The target is an actinomycete protein containing a CGNR zinc finger domain. Its site combines a helix bearing acidic residues, arginine-rich loops and a hydrophobic patch beside the finger's cysteines. All structures and binding outcomes here were predicted by a model rather than measured.

Target sequence: MDLLLDLLNSRPLVDGTERDALRDPTSGRRWARGHGGDGDPEELAALRRARDALTRVARGDADPGVALAPLLDGVRRTPEFTDGRLTWRTVTPPHARLAVEAVLAWAAVEEQLPGRLRPCANDACRLFLLDRSRANRARWCSMAVCGNRAKARRHYERTR

The first template, a 79-residue minibinder: HHDNEASDAEIAQFKAMANHYFRLAREAFAAAEAGGEDADEGEELAQQYLHQGEYYYYLYRNYSPDFEPPQDDTYLRFV

In silico complex, binder last:
């Protein structure tokens, strides 16, 4: 769950410039290792591909079956007995585990919280939100760092 | 700095700013729940503090992902 939003939000705009944690090998390795990965170039490339596909799906710009299915190529669930207990193991191609986990987390979110994963309402903002509010109306970016700070300042000043 | 790297000082500032805005968001949500006729405007302000906190939280998370996040950074997801 945290992996999905961390991935979608891994390239915020800072002062009009995208800061993509997955672009450079040093920051990308640190990012991937913090999520239990290895940080090798193929893993980072898989993460970037998954991020792009998940971004399009979460924006409503792509069908999930078209955009996400290729990311699941070679993925299986295999029953195993470990110490006499039946468990199920997701088996992925090399380098793909974190990317696959992000896609599976998306599927879990869509099943458990349908319609709650949304991009920020300002299309210049690169952040995504998971709306757990009762009214399901969170939109963000009325005064956010992505361009709306001046509106909040003017509102405060008018009410003084 | 605007590059894809962040200094230790920037990372510490991202964390401090996230905590600052999450606290403001919590206080604003509490005030909006208590506060009568202007509750909708108060909730809108609280949501904008939350967004600001999430912005700095994800900057912090992106450059310190092996670091356990502060408890305050999750309060609005599950409260």
């Amino acid at each position: 769950m945290d992996l999905l939003l961390d991935l979608l939000n891994s390239r915020p705009l800072v002062d009009g410039t995208e800061r993509d944690a997955l672009r450079d090998p040093t920051s990308g390795r640190r990012w991937a290792r913090g999520h239990g990965g290895d940080g090798d170039p193929e893993e980072l490339a898989a993460l970037r591909r998954a991020r792009d596909a998940l971004t399009r799906v979460a924006r409503g710009d792509a069908d999930p079956g078209v955009a996400l299915a290729p990311l699941l190529d070679g993925v299986r669930r295999t029953p195993e007995f470990t110490d006499g207990r039946l468990t199920w193991r997701t088996v992925t191609p090399p380098h793909a585990r974190l990317a696959v986990e992000a896609v599976l987390a998306w599927a879990a979110v869509e099943e458990q919280l349908p319609g709650r994963l949304r991009p920020c309402a300002n299309d210049a903002c690169r952040l995504f939100l998971l709306d757990r509010s009762r009214a399901n109306r969170a939109r963000w970016c009325s005064m956010a760092v992505c361009g709306n700070r001046a509106k909040a300042r003017r509102h405060y000043e008018r009410t003084r | 700095h605007h590059d894809n790297e962040a200094s230790d000082a920037e990372i510490a500032q991202f964390k401090a700013m996230a905590n600052h805005y999450f606290r403001l968001a919590r206080e604003a949500f509490a005030a909006a729940e208590a506060g009568g006729e202007d509750a909708d405007e108060g909730e809108e302000l609280a949501q904008q503090y939350l967004h600001q906190g999430e912005y700095y939280y994800y900057l912090y998370r992106n450059y310190s992902p092996d670091f356990e996040p502060p408890q305050d950074d999750t309060y609005l997801r599950f409260v």

## Design 1

Tyr58→Arg replaced a ring on the binder's second helix that lay against target Asn9; Thr74→Ser changed a third-helix residue with no steady partner. In this variant, the predicted interaction was weakened. No reliable pose emerged, so contacts could not explain why.

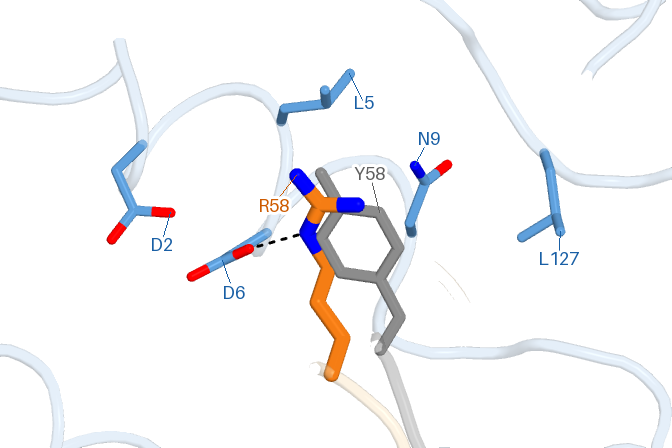
Tyr58→Arg near target Asp6 and Asn9, with the old side chain gray, the new orange and target residues blue. Dashes in these pictures mark polar contacts in a single prediction; the text goes by what most predictions agree on, which may be fewer bonds.

## Design 2

His51→Tyr and Arg61→Tyr altered the second helix, where the histidine touched target Trp140 and Cys141 and the arginine paired with target Asp6. If both edits were made, binding would probably be compromised. The pose was uncertain, but tyrosine cannot form that salt bridge, which may have contributed.

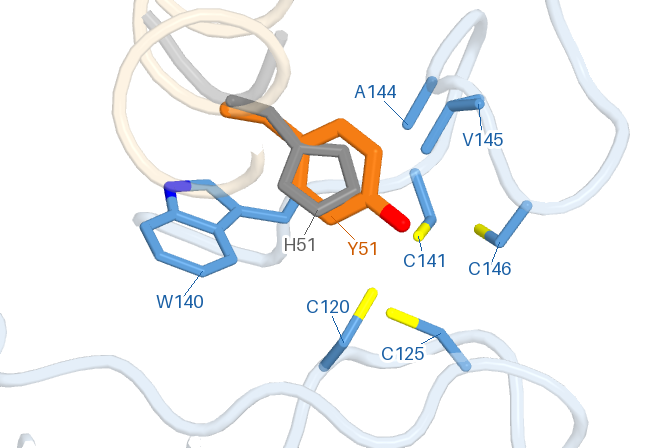
His51→Tyr, overlaid on the template's pose, near target Trp140 and Cys141.

## Design 3

Glu54→Ile changed a second-helix residue resting on target Trp140. Next door, Tyr55→Val removed a tyrosine that touched target Leu127 and hydrogen-bonded to the target's Leu13 backbone. The variant showed greatly improved predicted binding and became the template.

Ile54 stayed against Trp140, while Val55 only grazed the target in a shifted pose. A hydrophobic side chain plausibly suited the indole better than a carboxylate, though neither edit was tested alone.

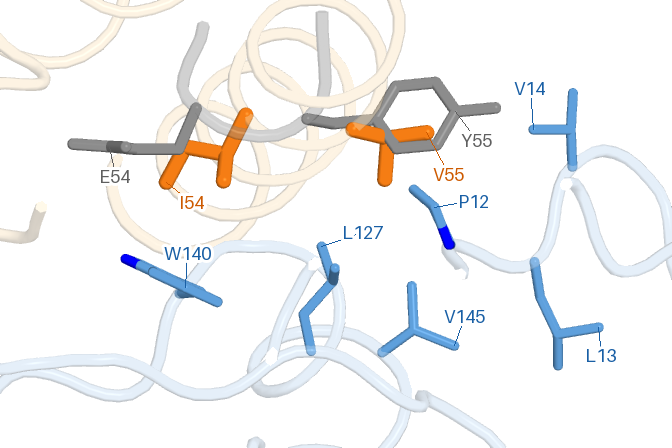
Glu54→Ile and Tyr55→Val near target Leu13, Leu127 and Trp140.

## Design 4

Ala6→Glu and Val79→Asp put acids in the binder's terminal loops, where the alanine brushed target Arg19 and Arg30 and the valine's backbone bonded to target Arg132. The pair impaired predicted binding. Neither acid found a steady partner, and binder Asp3 and Asn4 lost hydrogen bonds, suggesting that nearby arginines were not enough to reward negative charge.

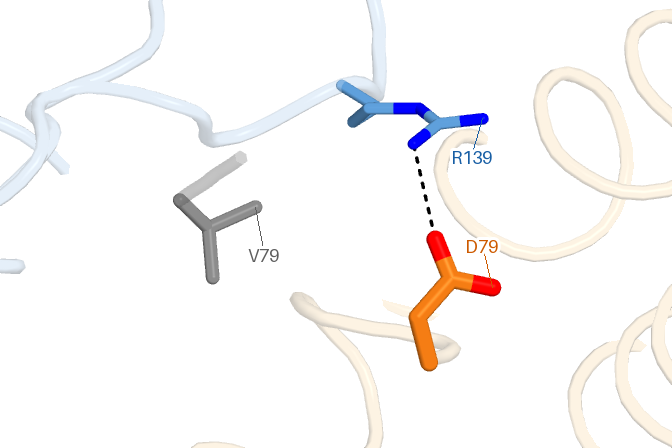
Val79→Asp near target Arg139, with the template overlaid on the new pose.

## Design 5

Asn4→Gln lengthened a loop residue hydrogen-bonded to target Arg19, Asp20 and Asp24. Phe78→Ile changed a third-helix residue that lay on target Ala138 and Trp140 and paired backbones with target Leu130. The modelled interaction was weakened. Both replacements made only glancing contact, so length and shape may have mattered.

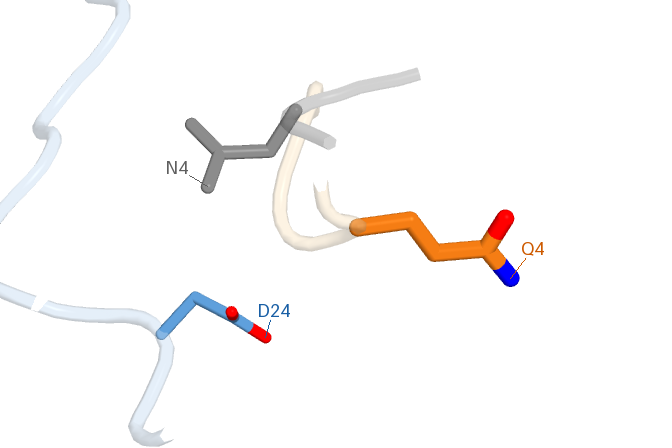
Asn4→Gln near target Asp24, with the template overlaid on the new pose.

## Design 6

Asn4→Ile removed the same hydrogen-bonding amide, and Glu44→Lys reversed a second-helix charge that skimmed target Asn148 and Lys151. With these edits, binding would probably suffer. Ile4 touched target Asp24 without hydrogen bonds, and Lys44 had no steady partner. Lost polar contacts or repulsion from Lys151 could account for it.

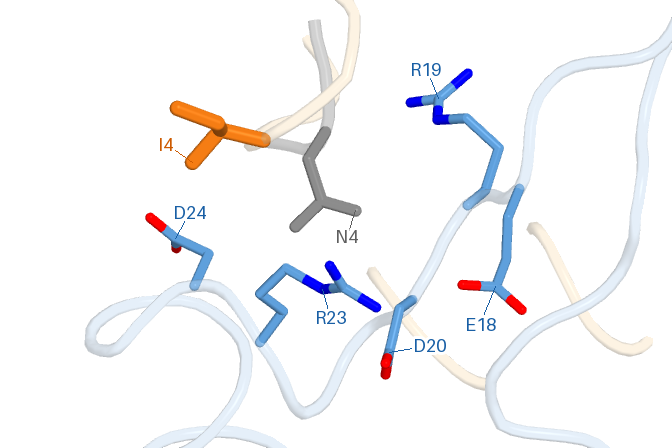
Asn4→Ile near target Arg19, Asp20 and Asp24.

## Design 7

Gln47→Glu and Asn62→Leu both fell in the second helix. The glutamine lightly touched the target's Trp140 patch, while the asparagine hydrogen-bonded to the target's Asn9 backbone and Trp31. The variant showed sharply reduced predicted binding. Leu62 still met target Ser10 and Ala21 but made neither hydrogen bond, a likely cause of the shifted pose; Glu47 remained peripheral.

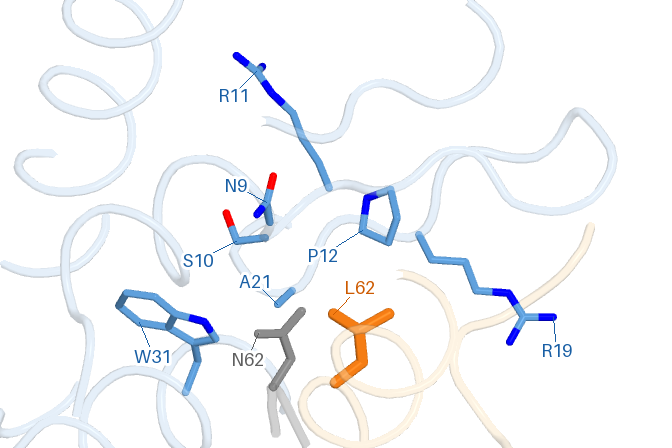
Asn62→Leu among target Asn9, Ser10, Ala21 and Trp31.

## Design 8

Glu10→Met changed a first-helix residue grazing target Arg19, and Glu44→Arg replaced the acid near target Lys151. Together they impaired computed binding. Met10 remained marginal, Arg44 found no steady partner, and binder Asp3 and Asn4 lost their bonds to Arg19. As with lysine, positive charge at position 44 may have been unwelcome.

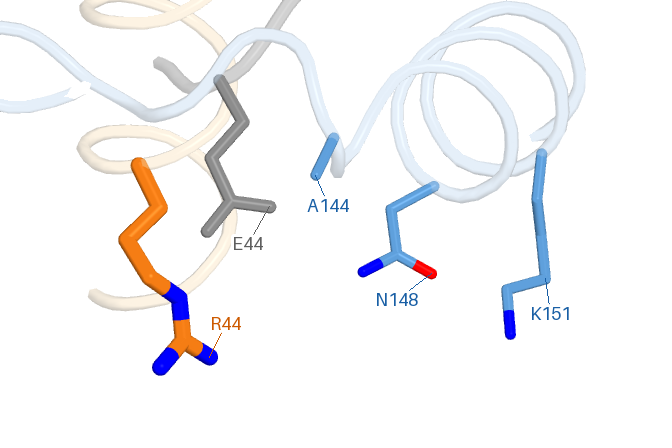
Glu44→Arg near target Asn148 and Lys151.

## Design 9

Ala34→Asp and Thr74→His changed first- and third-helix residues without steady target contacts. The predicted interaction was essentially preserved, and the template stayed. Neither new side chain engaged the target, which probably explains the tolerance despite a shifted pose.

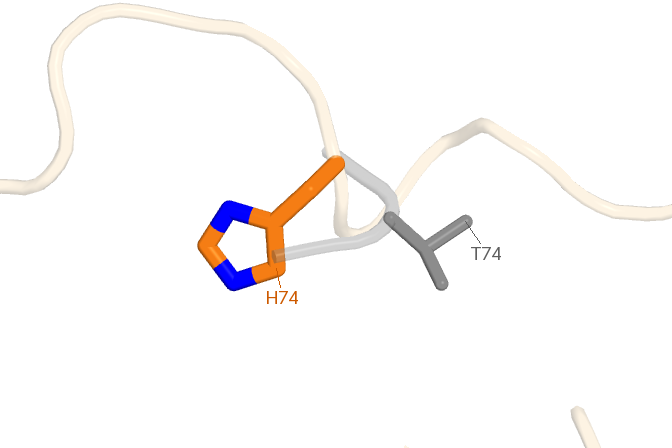
Thr74→His, with no target residue close enough to draw.

## Design 10

Asp3→Arg altered a loop residue whose backbone bonded to target Arg19; Tyr63→Asn removed a second-helix ring lying on target Ala21 and Ser27. If both were made, binding would probably be compromised. Asn63 hydrogen-bonded to target Arg30, but binder residues 3 to 5 all lost their bonds to Arg19, apparently a poor trade.

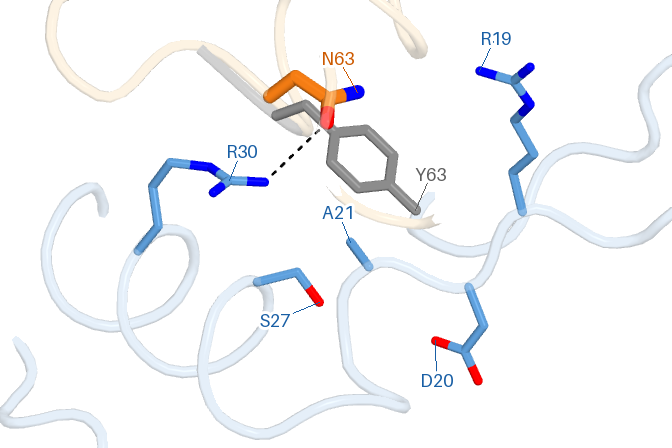
Tyr63→Asn near target Ala21, Ser27 and Arg30.

## Design 11

Val55→Tyr restored the original ring where valine skimmed target Leu13, Val14 and Leu127, and Tyr63→Phe removed the hydroxyl from the ring on target Ala21 and Ser27. The variant showed improved predicted binding and became the template.

Tyr55 regained its bond to the Leu13 backbone and reached target Arg149, while Phe63 added contacts with target Arg19 and Arg30. The pose shifted, bringing binder Met17 against target Arg153 and Tyr156. Fuller packing probably helped, though the credit cannot be divided.

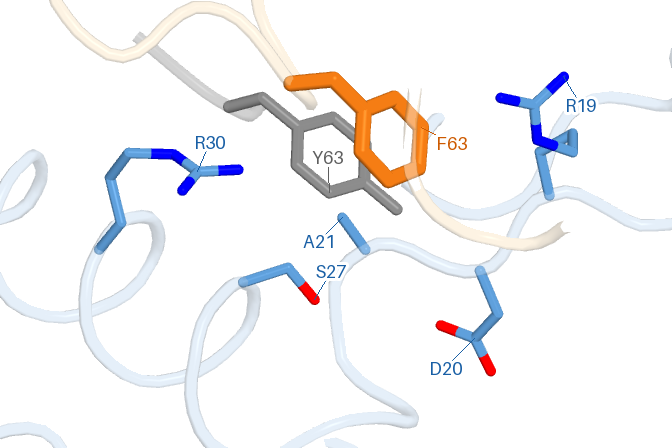
Tyr63→Phe near target Arg19, Ala21 and Ser27.

## Design 12

His20→Leu and Tyr21→Ser altered the first helix, where the histidine engaged target Tyr156 and Thr159, and the tyrosine target Ala152 and His155. The pair impaired modelled binding. Neither replacement held a contact, suggesting that this target helix favored large, hydrogen-bonding rings.

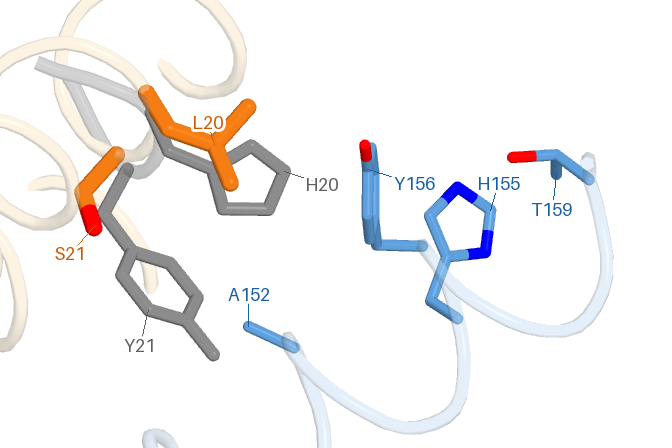
His20→Leu and Tyr21→Ser near target Ala152, His155, Tyr156 and Thr159.

## Design 13

Arg61→Lys kept the charge paired with target Asp6, and Phe78→Tyr added a hydroxyl to a ring touching target Asp131, Ser133 and Ala138. In this variant, the predicted interaction was strengthened, and both edits were carried forward. Lys61 bridged target Asp2 as well as Asp6, while Tyr78 also reached target Trp140. Either addition could explain the gain.

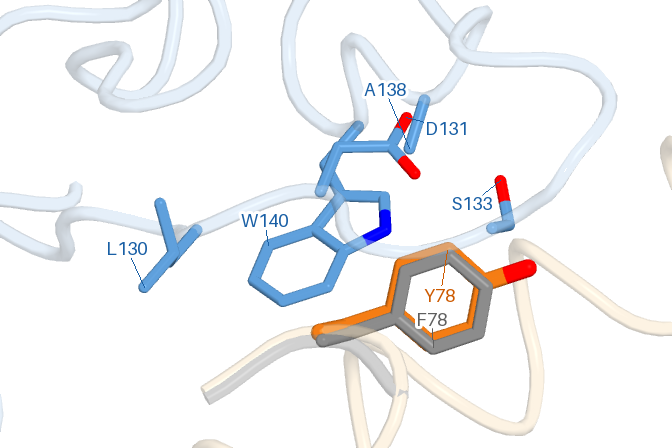
Phe78→Tyr near target Asp131, Ser133, Ala138 and Trp140.

## Design 14

Gln48→Val changed a second-helix residue brushing target Met143, and Val79→Arg enlarged the terminal residue bonded to target Arg132. With both, binding would probably be severely compromised. Val48 made only light contact, and Arg79 gained a salt bridge to target Asp2. However, binder Arg77 and Tyr78 lost their backbone pairing with the target, which likely cost more.

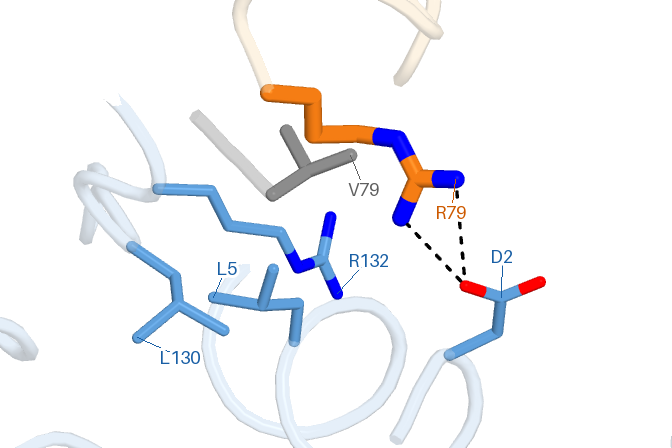
Val79→Arg near target Asp2, Leu130 and Arg132.

## Design 15

Lys61→Asn removed the charge bridging target Asp2 and Asp6; Pro65→Leu replaced a loop proline grazing target Arg30. The variant showed greatly reduced predicted binding. Asn61 hydrogen-bonded to Asp6 and Leu65 leaned on Arg30, probably poor compensation for the salt bridges and proline's rigidity.

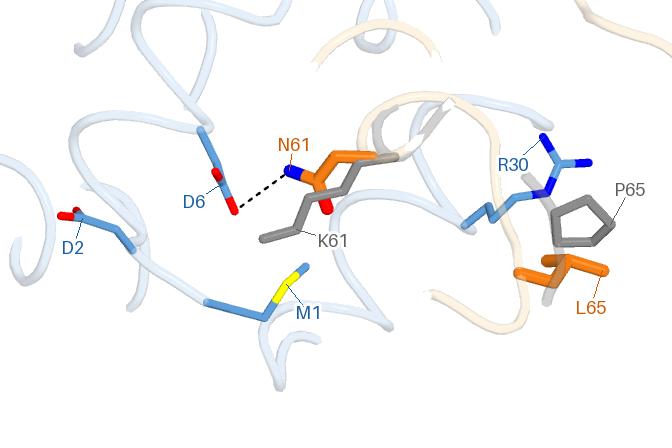
Lys61→Asn and Pro65→Leu near target Asp2, Asp6 and Arg30.

## Design 16

Tyr21→Arg replaced a ring that by then only skimmed target Ala152, His155 and Tyr156, and Val79→Glu changed the terminus bonded to target Arg132. The pair badly impaired computed binding. The pose shifted and neither residue held a contact. Every charged replacement at position 79 had accompanied a loss, hinting that valine helped seat the tail.

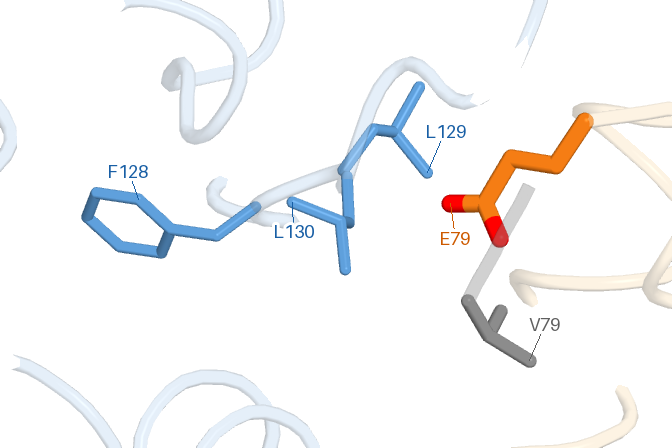
Val79→Glu near target Phe128, Leu129 and Leu130, with the template overlaid on the new pose.

## Design 17

Tyr58→Asn removed the ring against target Asp6 and Asn9, and Lys61→Tyr removed the charge paired with target Asp2 and Asp6. The predicted interaction was greatly weakened. No dependable pose emerged, though the result fitted a preference for a ring at 58 and a cation at 61.

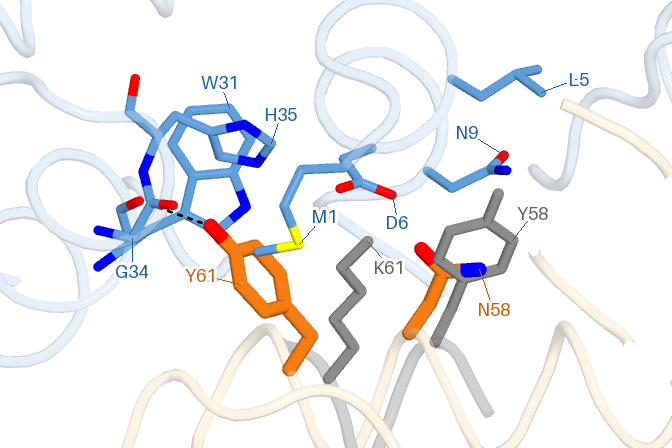
Tyr58→Asn and Lys61→Tyr near target Asp6, Asn9 and Trp31.

## Design 18

Leu59→Val shortened a second-helix side chain touching target Pro12 and Val14; Arg77→Ala trimmed a third-helix residue that paired backbones with target Arg132. If both were made, binding would probably be compromised. Ala77 kept that pairing and touched target Ser133, but Val59 no longer reached Val14 and binder Glu5 released target Ser27. Either loss may have contributed.

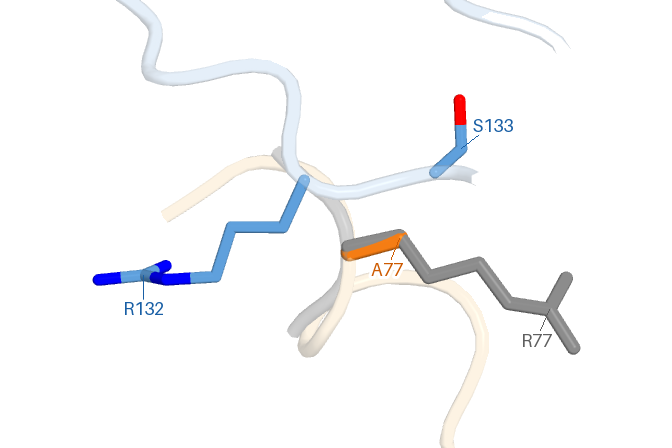
Arg77→Ala near target Arg132 and Ser133.

## What the target wants

Design 13 was the best overall, with far better predicted binding than the start and a confidently modelled interface. It carried Glu54→Ile, Arg61→Lys, Tyr63→Phe and Phe78→Tyr.

Its sequence: HHDNEASDAEIAQFKAMANHYFRLAREAFAAAEAGGEDADEGEELAQQYLHQGIYYYYLYKNFSPDFEPPQDDTYLRYV

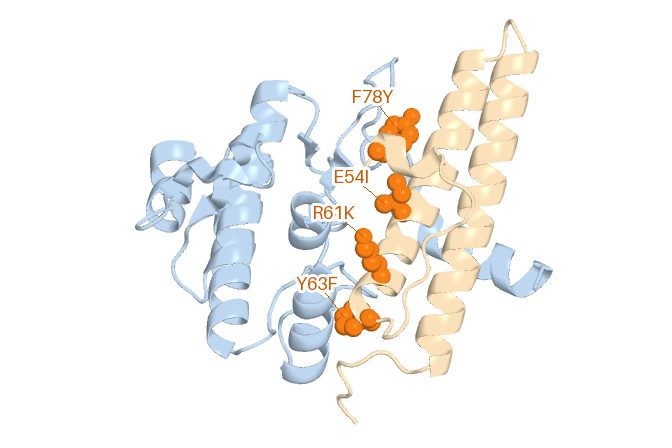
The final complex, with the target pale blue, the binder pale orange and side chains that differ from the start as orange spheres.

Because edits came in pairs, preferences at single positions remain inferences. The predictions favored an interface centred on the binder's second helix: His51 and a hydrophobic residue at 54 against target Trp140, tyrosines at 55 and 58, and a leucine at 59 spanning target Pro12 and Val14. Further along, they favored a cation at 61 facing target Asp2 and Asp6, an asparagine at 62 bonding to the target's backbone, and an aromatic ring at 63.

Around that core, they favored asparagine at binder position 4, polar rings at 20 and 21, and a tail pairing backbones with target Leu130 and Arg132, with an aromatic at 78. They disfavored charge at 79, cations at 44, neutral residues at 61, and giving up established hydrogen bonds for an isolated new contact.